# Reading a Nanobody Interface, One Substitution at a Time

## The starting design and how it sits

The target is a bacterial protein described as a Phage-Barnase-EndoU-ColicinE5/D-RelE like nuclease 3 domain-containing protein. The binder is a nanobody of 122 residues. Structures and outcomes alike are computed here; none has been measured in a laboratory.

Target sequence: MKMIYSIHHIPIRITDERLYHIISNHPELQNMDDEIEKTLTDPDLIQEGDFGELLAIRLYPKTPITENKYLVVVYKETKQDGFIITAYYTSMFSKRRKVIWKR

Starting nanobody sequence: QVQLVESGGGSAQPGGSLRLSCAVSGSIYDAVAVGWFRQAPGKQRELVARIWVGFDDTNYADSVKGRFTISRDNGWNTVYLQSNSLKPEDSAVYYCNVGSIDGGSGESYKYWGQGTQVTVSS

Folding the sequences together gives this model.
């Protein structure tokens, strides 16, 4: 298990089970631990999700898929701690969600 | 695609208990949360309890903390709401909900059951 502090200085749990789940759903994220961590600690923006989760979003010029993809890291944050739910690359993130933080 | 069927509703006396069940069919592969919501006549649907997929972390409405417990079986085939110390104010239709995020598009999807009535006599 690894803990990475969010931009709100909250420790976010990243378990080996969760990483395997993410990679099983998104094989392109194999060996992308550093990018997941960087997106949590240094996002371009954070959106509020529909169920109380947060979406940390960062643009990457190079990815395993194509150039210029966003990495979205989905996590739950409380006042004391949090955990990663999933992550994925996308060419475009939803514009309908509330932005709660922006670089 | 996810389908949800609630059961276990019915009548109770104040201080009584009911255990609601939500049978989940289909895949929760993209699911982020499973929850129970309720709606009384003339009121908006409100969150009662939520459990986060993969971590079993939970959230409760303040009005039910200490009285209601959300849980699930090992396979996520059934999600439960144990509703103890029932009050007349708990009377409502209770709905099971799955929230999902499509990995490719990032779009949210909400799946709802048909609801089960809980009636607590005054």

All three binding loops of the nanobody touch the target. In CDR1, Tyr29 packs on target Asn25, and Val32 on Phe51 and Ile85. In CDR2, the Arg50 side chain hydrogen-bonds to the backbone of Phe51, Trp52 covers a broad patch from Phe51 to Ile85, Phe55 packs among Thr15, Arg18, Phe83 and Ile84, and Asp57 forms a salt bridge with Arg13. In CDR3, the backbone of Gly106 hydrogen-bonds to Arg97, Ser108 hydrogen-bonds to Asp50 and Arg97, and Lys110 packs on Phe51.

Each design below changes the best one so far, called the parent.

## The CDR3 tip and the CDR1 loop

The first design is G103D, in CDR3. The mutant is predicted to bind the target just as the parent does, so the parent stays. Gly103 makes only slight contact with target His26 and Tyr88, while Asp103 packs on both. Trp52, however, loses its contact with Ile85, which may offset the gain.

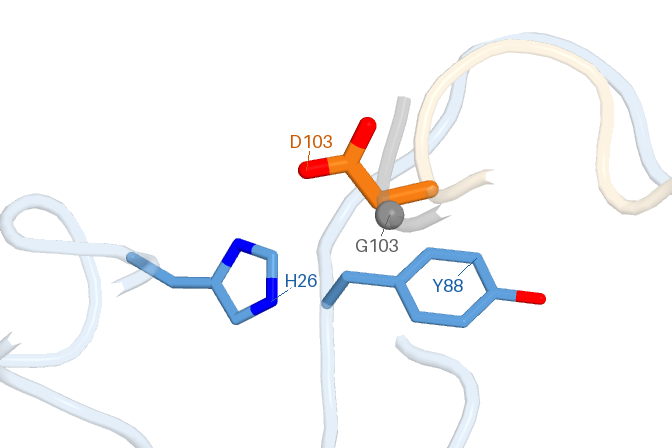
The G103D substitution near target His26 and Tyr88, with the old side chain in gray, the new one in orange and the target's residues in blue. In every panel, a dashed line is a polar contact in that particular model; only those that persist from model to model count as bonds in the text.

The next design is V32I, in CDR1. For the binder in complex with the target, this is predicted to be an affinity-enhancing change, and it becomes the parent. Val32 packs on target Phe51 and Ile85; Ile32 keeps both and adds Glu53. The likely reason is size: isoleucine is slightly larger and still nonpolar, so it can cover more of this patch.

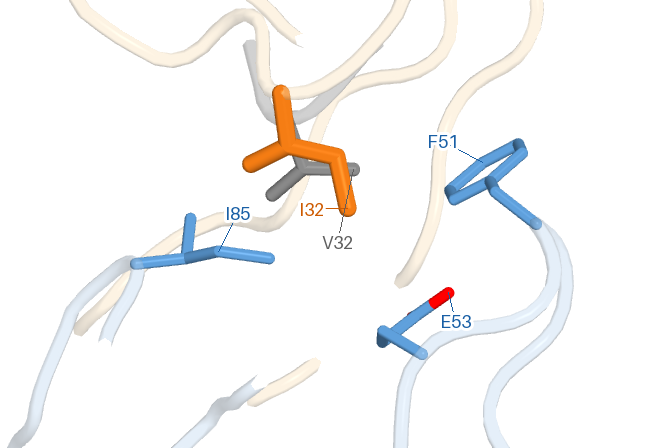
The V32I substitution with target Phe51, Glu53 and Ile85.

D30H follows, also in CDR1. Once it is in the sequence, affinity is predicted to be unchanged, and the parent stays. Asp30 and His30 alike make only faint contact with target Asn25. A side chain that does so little can probably change character without much effect.

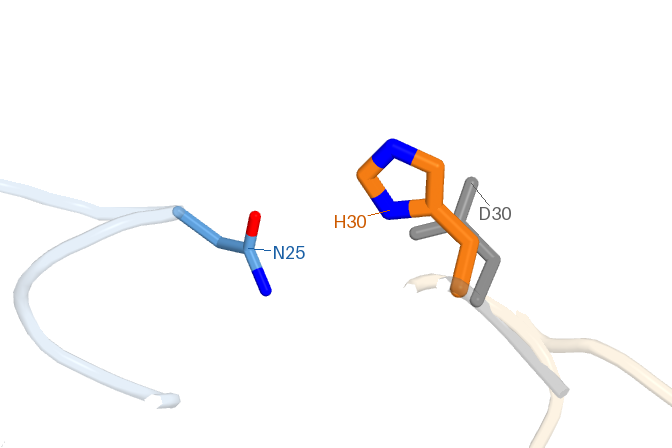
The D30H substitution near target Asn25.

Next comes Y29D + G99L, pairing a CDR1 position with a CDR3 one. Relative to the parent, the pair is predicted to make the interaction with the target much weaker, and it is dropped. Tyr29 packs on target His21 and Asn25, and Gly99 lightly touches Phe51; the model settles on no reliable placement for either replacement. Aspartate lacks tyrosine's aromatic ring, which may matter, but the pair does not show which substitution does the harm.

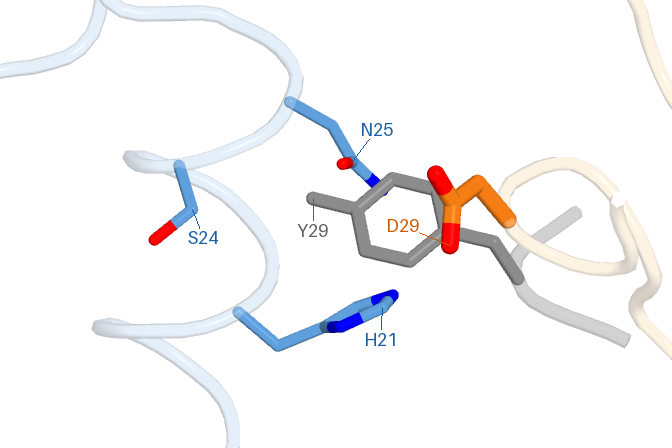
The Y29D substitution near target His21, Ser24 and Asn25.

## The CDR2 face

F55I + N59D changes two CDR2 positions. The mutant is predicted to bind the target just as the parent does, and the parent stays. Phe55 packs on target Arg18 and Phe83; Ile55 keeps both and adds Ile85. Asp59 touches Lys76 as lightly as Asn59 did. Arg50 loses its packing on Phe51, but Ile101 gains Val74, so the contacts roughly balance.

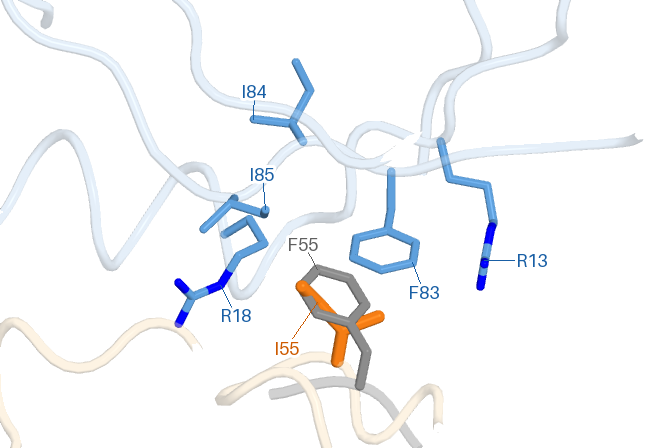
The F55I substitution with target Arg13, Arg18, Phe83, Ile84 and Ile85.

F55I is then made alone. In complex with the target, it is predicted to be an affinity-reducing change, and it is not kept. Ile55 still packs on target Arg18 and Phe83, but nearby Asp57 loses its salt bridge with Arg13. Losing that pairing of opposite charges probably costs more than the swap at position 55 itself, since the bridge survives in the double mutant with N59D.

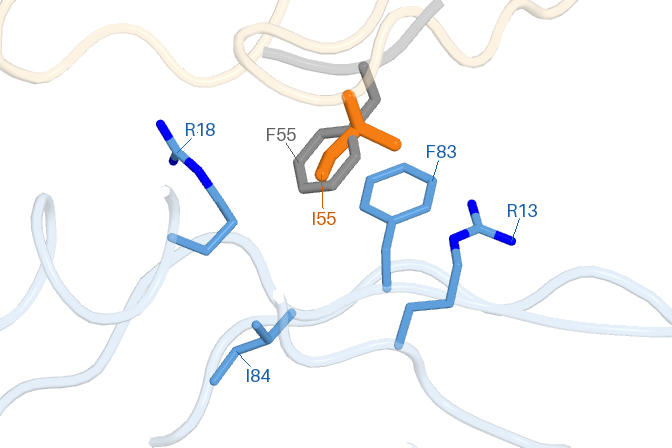
The F55I substitution with target Arg13, Arg18, Phe83 and Ile84.

I32K + D57I comes next, in CDR1 and CDR2. With both in the sequence, affinity is predicted to be far lower, and the parent stays. Ile32 packs on target Phe51, Glu53 and Ile85, whereas Lys32 packs on Tyr88. Asp57 holds Arg13 in a salt bridge, whereas Ile57 packs on Ile85. The whole binder also shifts to a different pose. A charge replaces a nonpolar group and a nonpolar group replaces a charge, which plausibly undoes both contacts, though their shares cannot be separated.

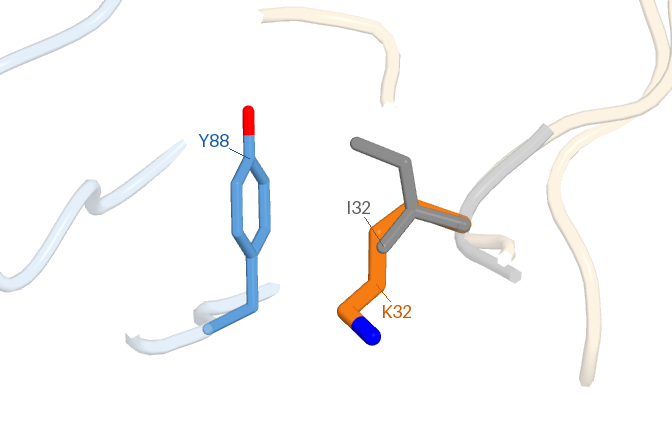
The I32K substitution near target Tyr88, with the old binder laid onto the new pose.

F55A returns to position 55. Relative to the parent, it is predicted to make the interaction with the target neither stronger nor weaker, and the parent stays. Phe55 packs on target Arg18 and Phe83; the much smaller Ala55 keeps only Phe83. Ile101 gains packing on Val74 and Tyr88, which may compensate, and the Asp57 salt bridge remains.

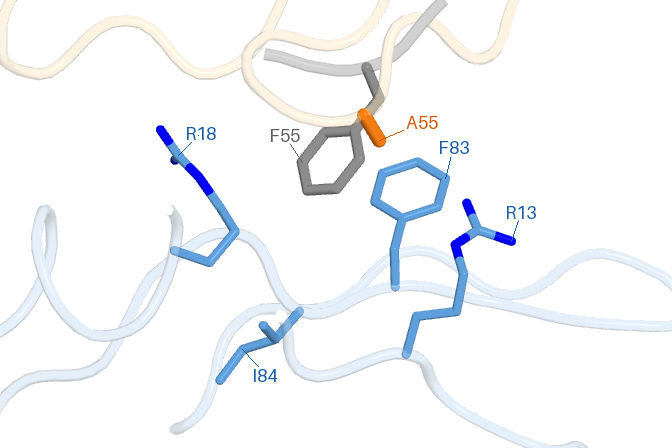
The F55A substitution with target Arg13, Arg18, Phe83 and Ile84.

R50Y alters the base of CDR2. This mutant is predicted to bind the target far less avidly than the parent, and it is dropped. The Arg50 side chain hydrogen-bonds to the backbone of target Phe51 and packs on that residue, while Tyr50 has no dependable modelled position. Tyrosine is aromatic but uncharged, and probably cannot stand in for arginine here.

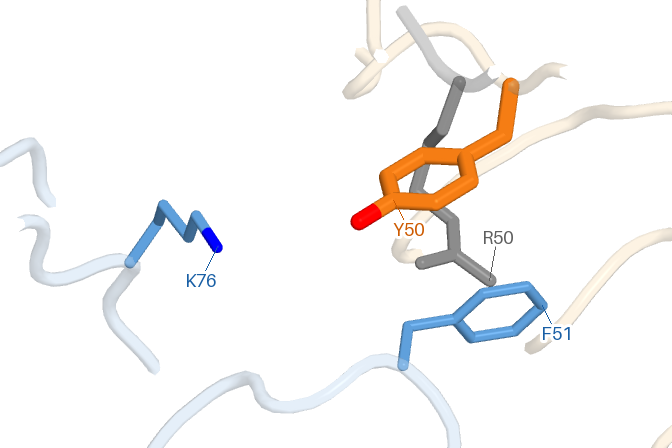
The R50Y substitution near target Phe51 and Lys76.

R50H tests another side chain there. For the complex, it is predicted to be an affinity-reducing change, and the parent stays. His50 only grazes target Phe51, and the hydrogen bond to that residue's backbone is gone. Ile101 gains Val74 and Tyr88, apparently not enough to make up for it. Histidine is shorter than arginine, which may explain the lost reach.

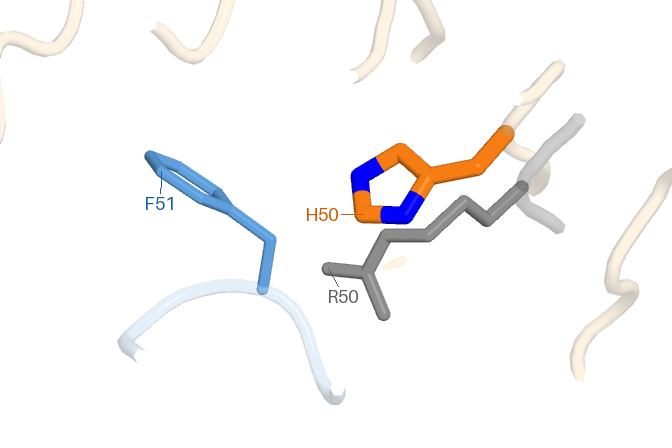
The R50H substitution near target Phe51.

## The CDR1 core and the CDR3 arm

I32F + G103D joins CDR1 and CDR3. Once both are in the sequence, affinity is predicted to be far lower, and the parent stays. Ile32 packs on target Phe51, Glu53 and Ile85, but neither Phe32 nor Asp103 has a reliable modelled position. G103D was neutral by itself in the earlier parent, so suspicion falls on the bulkier Phe32, without proof.

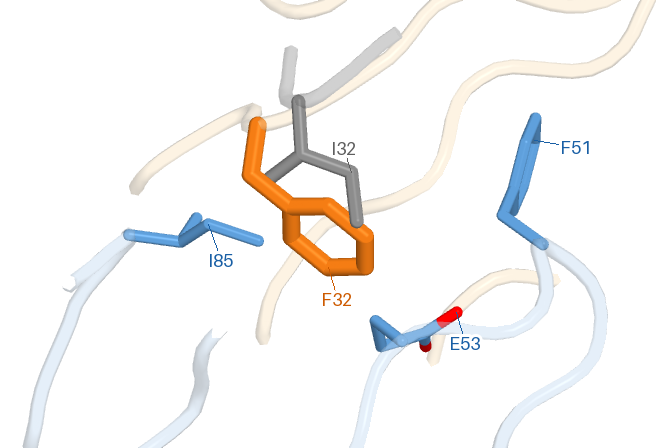
The I32F substitution with target Phe51, Glu53 and Ile85.

S108H follows, in CDR3. Relative to the parent, it is predicted to make the interaction with the target weaker, and it is not kept. Ser108 hydrogen-bonds to target Asp50 and Arg97. His108 bonds to the backbone of Asp50 and to Glu53 and Arg97, so its own contacts look richer. Elsewhere, though, Asp57 loses its salt bridge with Arg13, and Arg50 its packing on Phe51. The larger histidine may disturb its surroundings.

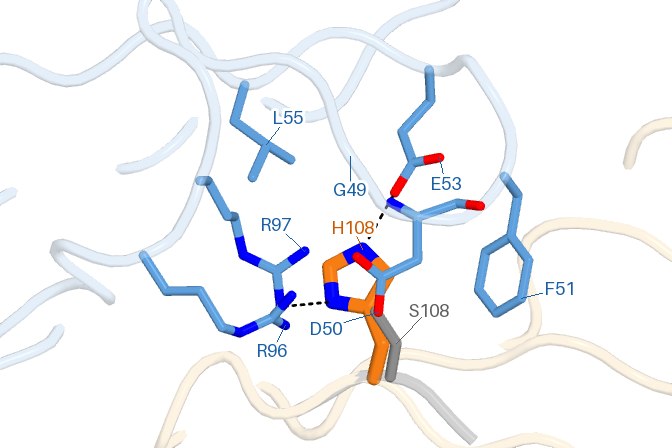
The S108H substitution with target Gly49, Asp50, Phe51, Glu53, Leu55, Arg96 and Arg97.

Y29T revisits CDR1. The mutant is predicted to bind the target just as the parent does, and the parent stays. Tyr29 packs on target His21 and Asn25; the smaller Thr29 keeps only Asn25. Neighbouring Asp30 gains hydrogen bonds to His26 and Thr86, which may offset this loss and that of Arg50's packing on Phe51.

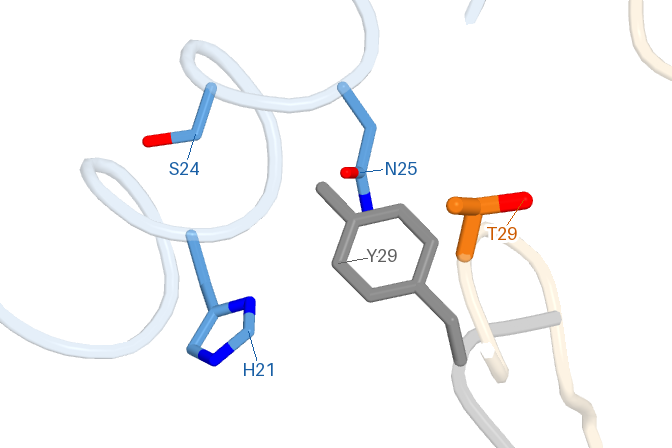
The Y29T substitution near target His21, Ser24 and Asn25.

I101L + K110R changes two CDR3 positions. In complex with the target, the pair is predicted to be affinity-enhancing, and it becomes the parent. Ile101 lightly touches several target residues, while Leu101 packs on Val74. Lys110 packs on Phe51; Arg110 keeps that contact, and its side chain adds a hydrogen bond to the backbone of Asp50. Arginine has more hydrogen-bonding groups than lysine, which may help, but the pair does not divide the credit.

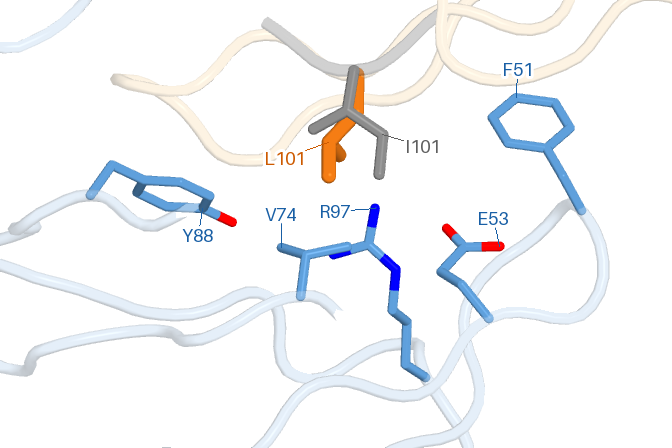
The I101L substitution with target Phe51, Glu53, Val74, Tyr88 and Arg97.

## The outer edges of the loops

D30H is made again, now in the new parent. Once it is in the sequence, affinity is predicted to be unchanged, and the parent stays. Neither Asp30 nor His30 makes a steady contact with the target, so there is probably little here to gain or lose.

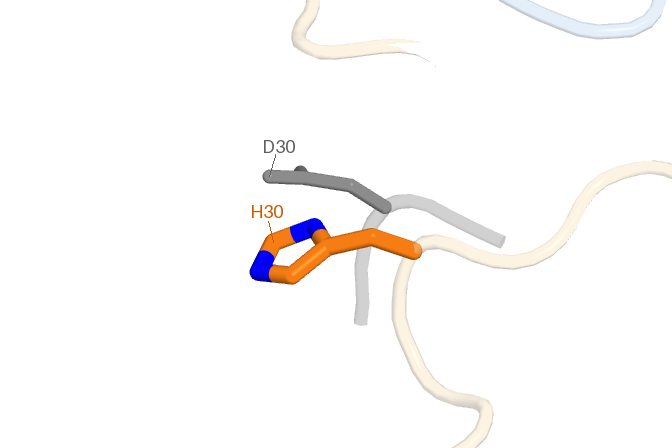
The D30H substitution, with no target residue close enough to be drawn.

G103E returns to the CDR3 tip. Relative to the parent, it is predicted to make the interaction with the target stronger, and it becomes the parent. Gly103 only brushes target His26 and Tyr88; Glu103 hydrogen-bonds to His26 and packs on Tyr88. Nearby, Glu107 gains a hydrogen bond to Ser94 and a salt bridge with Arg96, and Asp30 gains a hydrogen bond to Asn25, while Tyr29 loses its contacts with Asn25. Glutamate is longer than aspartate, which may be why G103D formed no such bond.

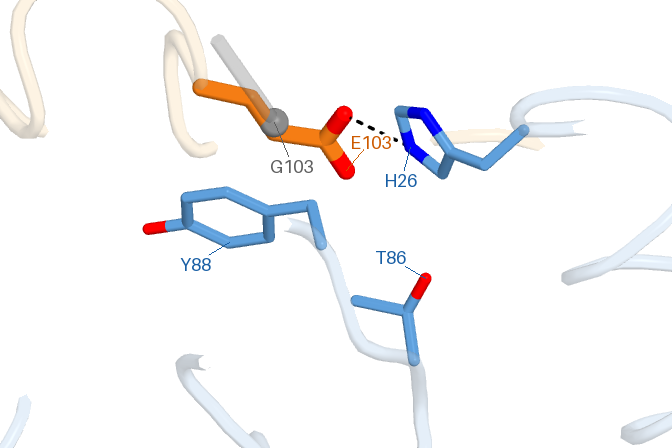
The G103E substitution with target His26, Thr86 and Tyr88.

N59W lies at the edge of CDR2. This mutant is predicted to bind the target less avidly than the parent, and it is dropped. Asn59 slightly touches target Lys76, and Trp59 has no steady contact. So small a loss hardly explains the result, especially as Arg50 gains packing on Phe51. A large nonpolar side chain without a partner may be part of it.

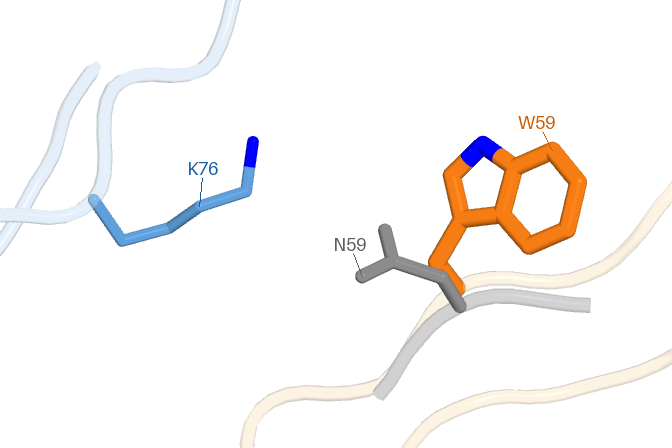
The N59W substitution near target Lys76.

D30H + A31V changes neighbouring CDR1 residues. For the complex, the pair is predicted to be strongly affinity-reducing, and the parent stays. Asp30 now hydrogen-bonds to target Asn25, and His30 loses that bond. Neither Ala31 nor Val31 makes a steady contact, but Asp57 loses its salt bridge with Arg13. The lost polar contacts probably contribute, though the separate effects remain unknown.

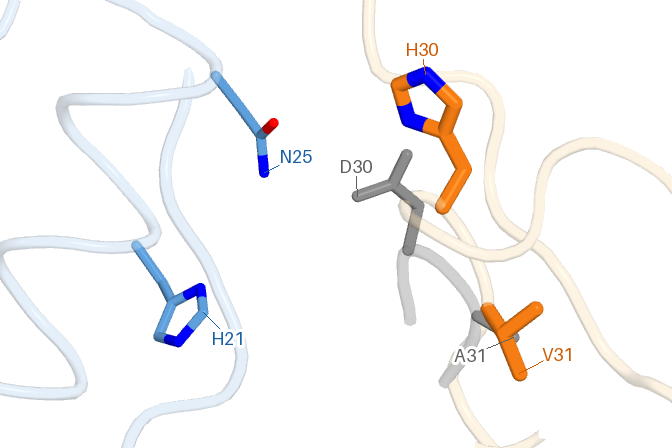
The D30H + A31V substitutions near target His21 and Asn25.

## The best design

The best design carries V32I + I101L + K110R + G103E, and is predicted to bind far more strongly than the starting nanobody.

Best nanobody sequence: QVQLVESGGGSAQPGGSLRLSCAVSGSIYDAIAVGWFRQAPGKQRELVARIWVGFDDTNYADSVKGRFTISRDNGWNTVYLQSNSLKPEDSAVYYCNVGSLDEGSGESYRYWGQGTQVTVSS

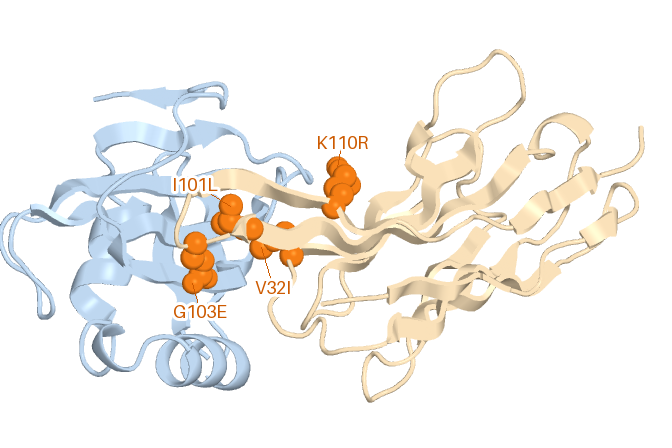
The whole final complex, with the target in pale blue, the binder in pale orange and the side chains that differ from the start as orange spheres.

## What this target wants from a binder

The predictions favor a compact nonpolar residue at binder position 32, against target Phe51 and Ile85. Isoleucine does better than valine; lysine and phenylalanine appear only in pairs that fare badly. Position 50 wants arginine, for the backbone of Phe51, as neither tyrosine nor histidine replaces it well.

Asp57 is worth protecting for its salt bridge with target Arg13. Several weaker designs lose that bridge, though its removal was never tested alone. Position 55 is more tolerant: alanine is neutral, while isoleucine is worse alone and neutral beside N59D. At position 59, a bulky tryptophan is best avoided.

In CDR3, position 103 favors a glutamate that can reach His26; aspartate brought no gain. Position 108 favors a small serine over histidine. Arg110 and Leu101 are favored together, their separate merits unresolved. In CDR1, position 29 tolerates threonine, while aspartate there is suspect only from a pair. Position 30 tolerates histidine when Asp30 has no firm contact, but caution is sensible once it bonds to Asn25.